Researcher: What surface does this nanobody cover on its target, the CRISPR-associated protein Cas2 from Neisseria?

Modeller: It covers one face of a helix, the loop that follows, and a neighbouring patch from earlier in the chain. The structures and binding effects we discuss are all inferred by computation, and none is an experimental observation.

Researcher: The target sequence is: MNNLLITYDLHFSGQDYQALIEKIQSLGQAKSILKSVWVLKTSLSADVVRKSLQTVMDKNDFIFVCRFDEWSAFMLEESNQFISGA

The starting nanobody is: QVQLQESGGGLVQPGGSLTLSCAASGYTEYIAQMGWFRQAPGKENEGVAAIRVFNGRTTYADSVKGRFTISRDNAKDTVYLRMNSLKPEDTAIYYCASGGAGGYEAEDYDYWGQGTQVTVSS

Predicted structure:
Amino acid sequence: MNNLLITYDLHFSGQDYQALIEKIQSLGQAKSILKSVWVLKTSLSADVVRKSLQTVMDKNDFIFVCRFDEWSAFMLEESNQFISGA
Amino acid sequence: QVQLQESGGGLVQPGGSLTLSCAASGYTEYIAQMGWFRQAPGKENEGVAAIRVFNGRTTYADSVKGRFTISRDNAKDTVYLRMNSLKPEDTAIYYCASGGAGGYEAEDYDYWGQGTQVTVSS
Repeated sequence: MNNLLITYDLHFSGQDYQALIEKIQSLGQAKSILKSVWVLKTSLSADVVRKSLQTVMDKNDFIFVCRFDEWSAFMLEESNQFISGA
Repeated sequence: QVQLQESGGGLVQPGGSLTLSCAASGYTEYIAQMGWFRQAPGKENEGVAAIRVFNGRTTYADSVKGRFTISRDNAKDTVYLRMNSLKPEDTAIYYCASGGAGGYEAEDYDYWGQGTQVTVSS
């Protein structure tokens, strides 16, 4: 299992980003930790996750996905428990 | 990584109908949209119709609106272009295209078929 950090910049023409949220959640155990930032626990690679999420994004939307092993956070206690836990 | 195969082109009289098909194969799980483009002799490539995979939303060029219908099979690897009330100005090579993200301009599409000829002539 990997901890992946997902962050995005969306350009909406008045559209809700609900499809993206649902897609993130479909790829594994996921938690929103900040506006437009998620942690995903998955066996999938960052590249596979990025490509999968792009199917519900537009060409002018930006996305970044990375694997991480170390983090430090302030005022995010549920997120820290999620990242540390099973 | 995606291959597209068009079929259904041919010769038809003005006012007639044709249905084009485009079968996708390969890494089809990363297709976000599929569309049809056409190029008439001496003209630039023109977007005709597009369909967004995840929600089924469609768009059409003004010149074909009300006459052409794009649809996708529920099995999700084939799109169709039903063309009714065909006119001589619809004569072109029709290309199927697919892209990995939303967008409806030619540059937003990553993979292209070889094209199928549609000729509308009496």

Numbering straight along each chain, without an antibody scheme, what touches what?

Modeller: The binder's CDR1 lies against the target's helix at K51, S52 and T55. CDR2 reaches Q15, A19 and the stretch from T55 to D58, while CDR3 meets the loop at M57 and K59. This design is our first template, meaning the best so far, against which each step is compared.

Researcher: The first step makes two replacements in the binder, A32→E in CDR1 and A101→I in CDR3. What happens?

Modeller: A32 rests on the target's T55, and A101 on its K59. The modelled interface deteriorates sharply, and the variant has no reliable placement. Both side chains grow, so crowding is plausible, but either could be responsible.

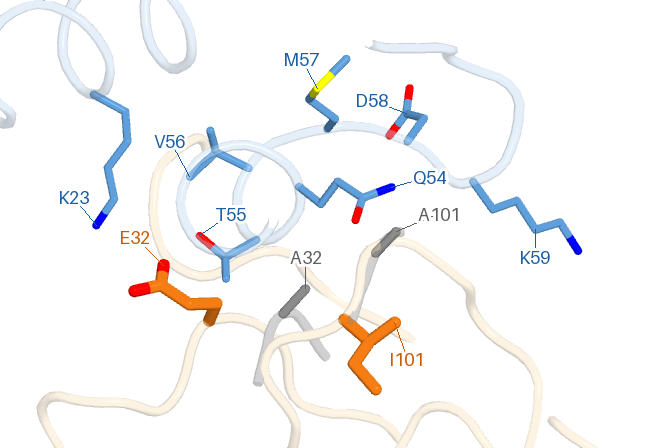
A32→E and A101→I near the target's Q54 to K59, with old side chains gray, new ones orange and target residues blue. These views use one predicted model apiece and draw its polar contacts as dashes; the text follows the consensus of the predictions, so the two can differ.

Researcher: What about D108→N alone, in CDR3?

Modeller: D108 lies against the target's K59. Predicted affinity is much lower, with no dependable pose. Asparagine keeps the size but removes the negative charge, so attraction to the lysine probably matters.

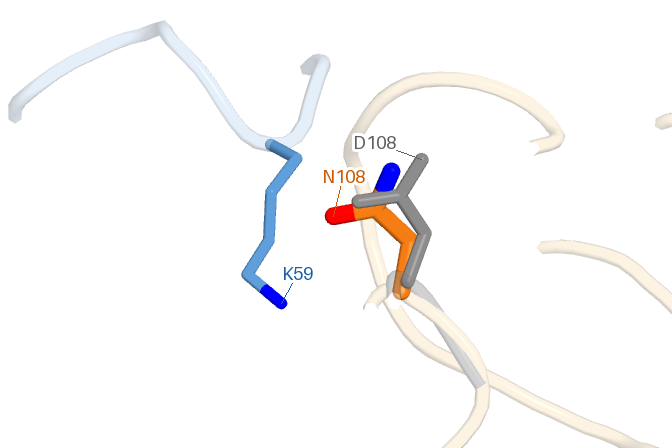
D108→N beside the target's K59, with the variant laid onto the template's pose.

Researcher: And R52→K with D108→E, which keeps both charges?

Modeller: In CDR2, R52 hydrogen-bonds to the backbone of the target's T55 and M57 and forms a salt bridge with D58. D108 contacts K59. The pair is expected to reduce affinity greatly, and no clear binding position emerges. Lysine lacks arginine's spread of hydrogen-bond donors and glutamate is longer than aspartate, so geometry may count alongside charge.

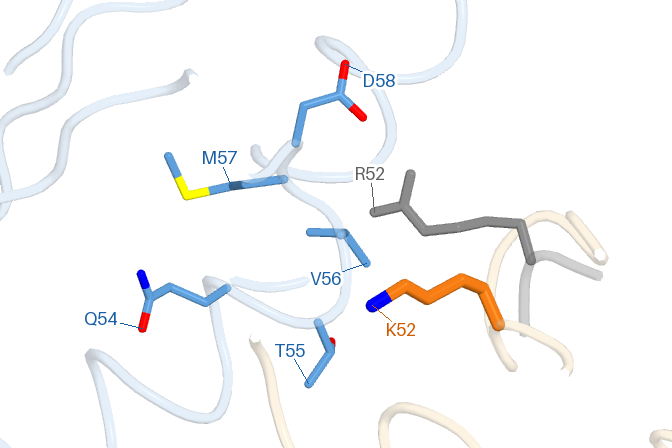
R52→K beside the target's Q54 to D58.

Researcher: Next comes R52→Y with G102→D.

Modeller: R52 makes those same polar links, and G102 in CDR3 forms backbone-to-backbone hydrogen bonds with the target's M57 and K59. The modelled interface deteriorates severely, leaving the pose uncertain. Tyrosine cannot form the salt bridge, and aspartate may distort a turn suited to glycine or repel the target's D58.

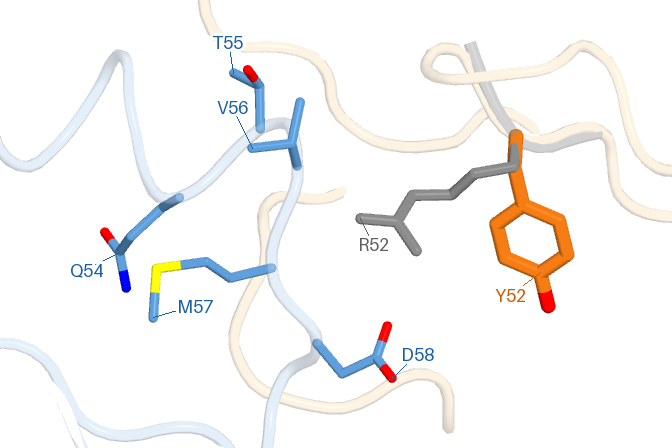
R52→Y near the target's Q54 to D58, overlaid on the template's pose.

Researcher: How does Y30→H with F54→W fare?

Modeller: Y30 in CDR1 leans on the target's K51 and S52, while F54 in CDR2 covers A19 and V56. Predicted affinity is far lower, and the binder finds no convincing position. Histidine offers less nonpolar surface, and tryptophan may be too broad for its patch.

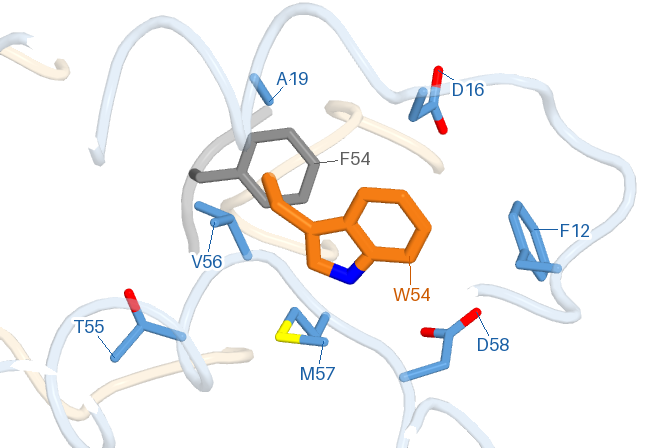
F54→W among the target's F12, D16, A19 and T55 to D58.

Researcher: Suppose F54→I comes with G100→S.

Modeller: F54 sits on the target's A19 and V56, and G100 in CDR3 only grazes Q54 and T55. This is expected to reduce affinity substantially, with no trustworthy pose. Isoleucine gives up the flat ring, while serine may restrict the loop's backbone. The two effects cannot be separated.

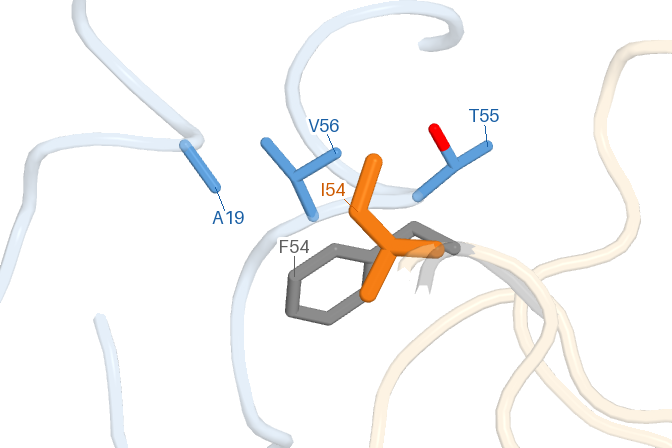
F54→I beside the target's A19, T55 and V56.

Researcher: What does E29→W do by itself?

Modeller: E29 in CDR1 just brushes the target's T55. The modelled interface deteriorates badly, and the placement becomes unreliable. So faint a contact does not explain the loss, though the added bulk or missing charge could disturb CDR1.

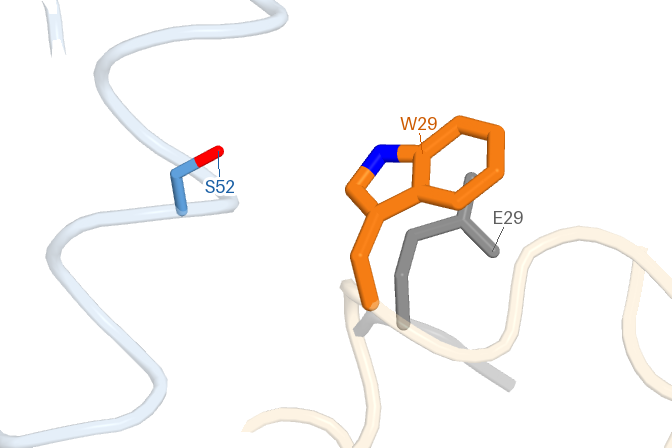
E29→W near the target's S52.

Researcher: Now I31→F together with R52→Y?

Modeller: I31 in CDR1 has only marginal contact with the target's T55, whereas R52 bonds to T55, M57 and D58. Predicted affinity is much lower, without a settled pose. Losing the arginine could be enough, so this says little about phenylalanine at 31.

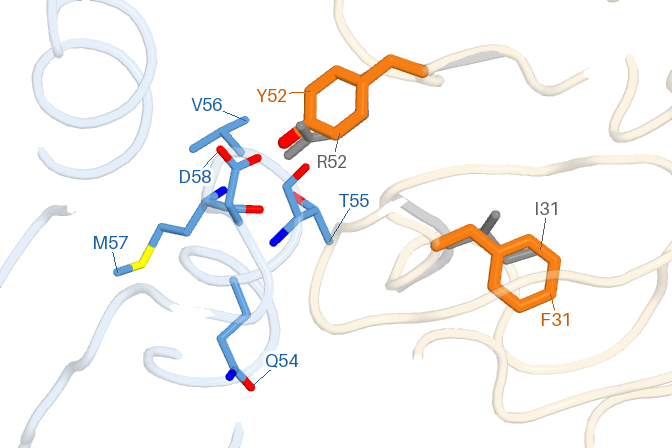
I31→F and R52→Y near the target's Q54 to D58, superimposed on the template's pose.

Researcher: Take Y30→W with I31→S.

Modeller: Y30 rests against the target's K51 and S52, and I31 skims T55. The modelled interface deteriorates markedly, and no arrangement is credible. The larger ring may fit the helix poorly, or serine may remove hydrophobic support for CDR1.

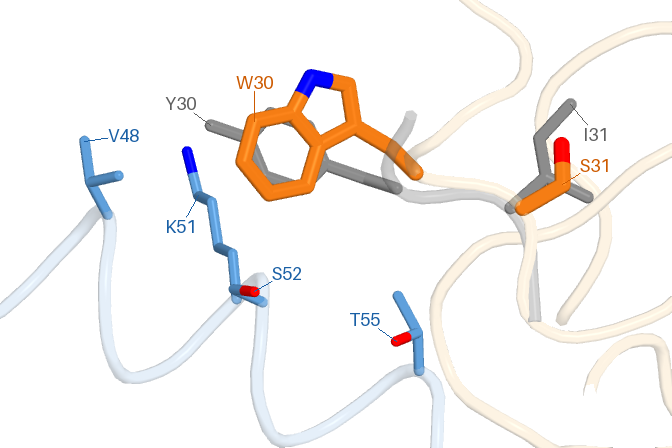
Y30→W and I31→S by the target's V48, K51, S52 and T55.

Researcher: What of Y30→D with F54→Y?

Modeller: The original rings contact the target's K51 and S52, and its A19 and V56, respectively. These replacements are expected to reduce affinity heavily, and the pose is unresolved. Aspartate removes a whole ring, while tyrosine only adds a hydroxyl, which makes position 30 the likelier cause.

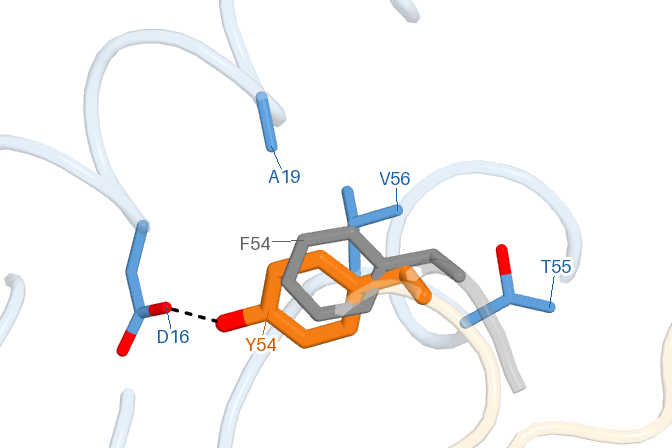
F54→Y beside the target's D16, A19, T55 and V56.

Researcher: And R52→H with A101→I?

Modeller: R52 ties together the target's T55, M57 and D58, and A101 touches K59. Predicted affinity is far lower, with no dependable placement. Histidine is short and mostly neutral, so it probably cannot supply arginine's bonds, although isoleucine may contribute to the loss.

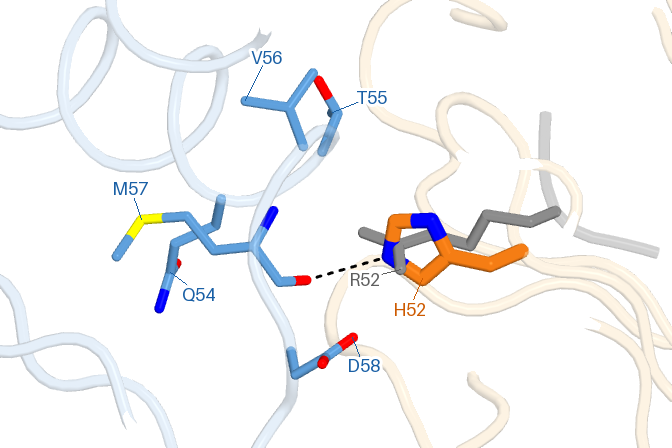
R52→H facing the target's Q54 to D58.

Researcher: Then Y30→F with F54→Y?

Modeller: Y30 lies on the target's K51 and S52, and F54 on A19 and V56. The modelled interface improves, and this becomes the template. F30 keeps those contacts and adds V48, while Y54 keeps its own and adds D16. Plausibly, the less polar ring suits the valine and the lysine's hydrocarbon stem, while the hydroxyl suits the polar edge near D16. Neither earns sole credit, but Y54 is evidently tolerated, pointing to D30 as the earlier problem.

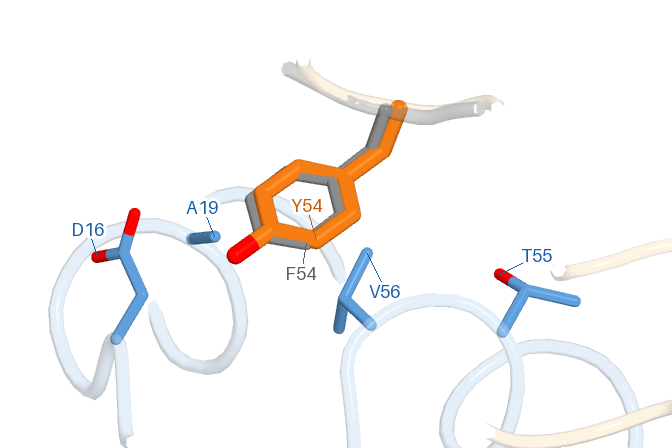
F54→Y next to the target's D16, A19, T55 and V56.

Researcher: On that template, what do G99→I and A101→M do in CDR3?

Modeller: G99 has no steady contact with the target, and A101 now only grazes Q54, M57, D58 and K59. Predicted affinity is higher, so both are carried forward. M101 settles against Q54, D58 and K59, perhaps because its long, flexible chain can follow that surface. I99 still makes no steady contact but might shape the loop, so the gain belongs to the pair.

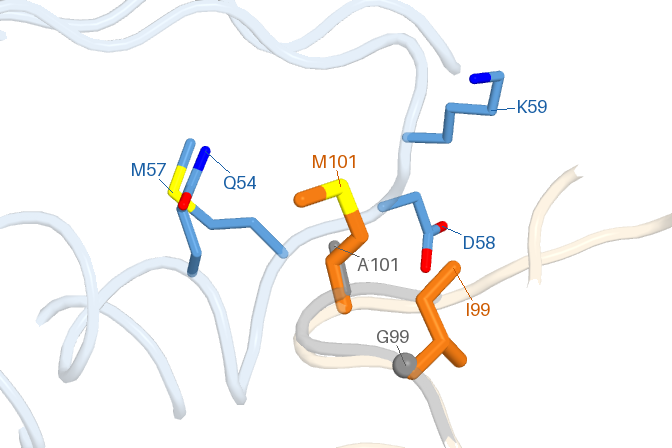
G99→I and A101→M near the target's Q54, M57, D58 and K59.

Researcher: How about F30→L with A32→S?

Modeller: F30 contacts the target's K51 and S52, and A32 sits on T55. The modelled interface deteriorates steeply, and the binder's position is in doubt. Leucine is hydrophobic but lacks a flat face, and even serine's hydroxyl may crowd T55.

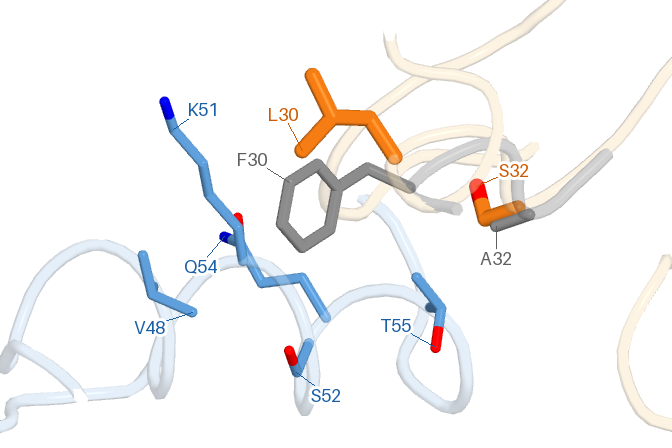
F30→L and A32→S near the target's V48, K51, S52, Q54 and T55, laid onto the template's pose.

Researcher: What follows from E29→S with G102→K?

Modeller: E29 lightly touches the target's T55, and G102 pairs with the backbone of M57 and K59. A large reduction in affinity is expected, and no pose is convincing. A side chain at 102, of either charge, may obstruct that close pairing. However, losing E29 was costly on its own when tryptophan replaced it, so the cause is ambiguous.

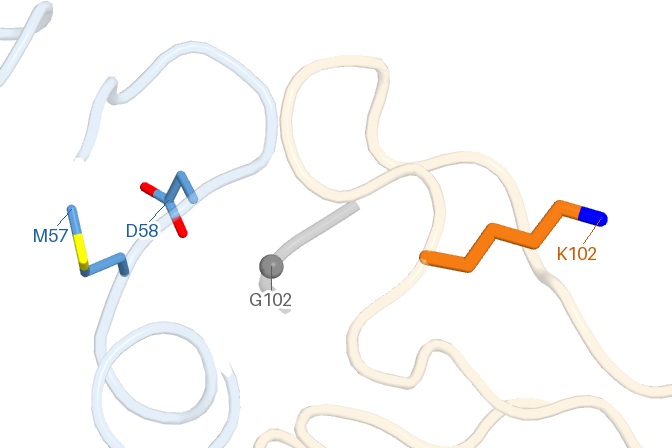
G102→K near the target's M57 and D58, overlaid on the template's pose.

Researcher: And A32→G alone?

Modeller: A32 rests on the target's T55. The replacement is expected to enhance affinity, and it joins the template. G32 hardly touches T55, but the binder's G100 gains a backbone-to-backbone hydrogen bond with that residue. Removing the methyl group probably lets CDR3 approach more closely, which fits the losses in steps that put glutamate or serine at 32.

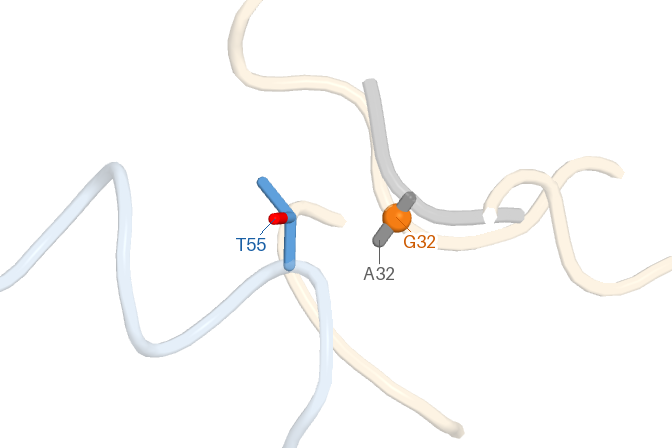
A32→G beside the target's T55.

Researcher: What happens with F30→D and M101→I?

Modeller: F30 lies against the target's K51 and S52, and M101 against Q54, D58 and K59. Predicted affinity is much lower, so the template stays. D30 only brushes K51 and T55. I101 keeps methionine's contacts and adds M57, and the binder's D108 gains a salt bridge with K59, but its Y104 no longer packs against D58 and N60. Losing the ring at 30 and the Y104 packing probably outweighs those gains.

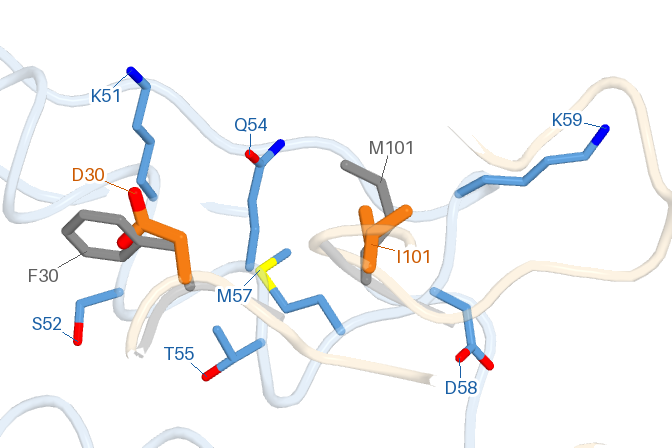
F30→D and M101→I along the target's K51, S52, Q54, T55 and M57 to K59.

Researcher: Which design is best overall?

Modeller: The one carrying Y30→F, A32→G, F54→Y, G99→I and A101→M. Its predicted affinity is far higher than the starting design's, though confidence in the modelled interface is only moderate.

Its sequence is: QVQLQESGGGLVQPGGSLTLSCAASGYTEFIGQMGWFRQAPGKENEGVAAIRVYNGRTTYADSVKGRFTISRDNAKDTVYLRMNSLKPEDTAIYYCASIGMGGYEAEDYDYWGQGTQVTVSS

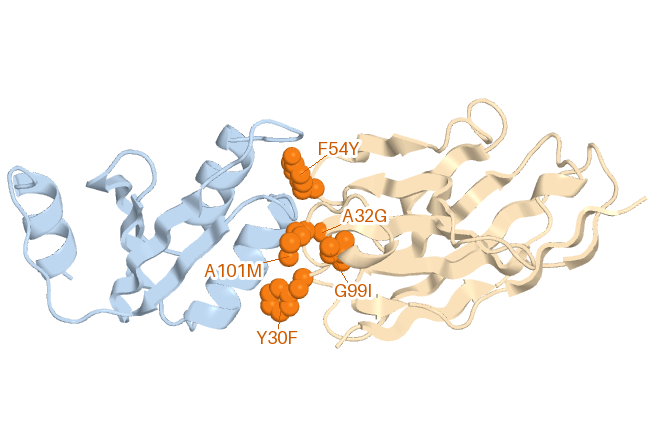
The whole final complex, with the target pale blue, the binder pale orange and side chains that differ from the start as orange spheres.

Researcher: So what does this target want from a binder?

Modeller: The predictions favor two six-membered aromatic rings: the binder's F30 against the target's K51 and S52, and Y54 over D16, A19 and V56. Between them, they favor arginine at 52, bonding to the backbone of T55 and M57 and to the charge of D58.

They also favor room for backbones to meet. Glycine at binder position 32 appears to let G100 bond to the target's T55, while G102 pairs with M57 and K59. Around that loop, flexible M101, introduced with I99, covers Q54, D58 and K59. The binder's Y104 hydrogen-bonds to D58 and lies along D58 to N60, and acidic D108 sits by K59.

They disfavor neutralizing D108 or putting tryptophan at 29. With less certainty, because these replacements came in pairs, they argue against replacing R52, G100 or G102, enlarging position 32, putting branched isoleucine at 101, or using anything tried at 30 and 54 other than phenylalanine or tyrosine.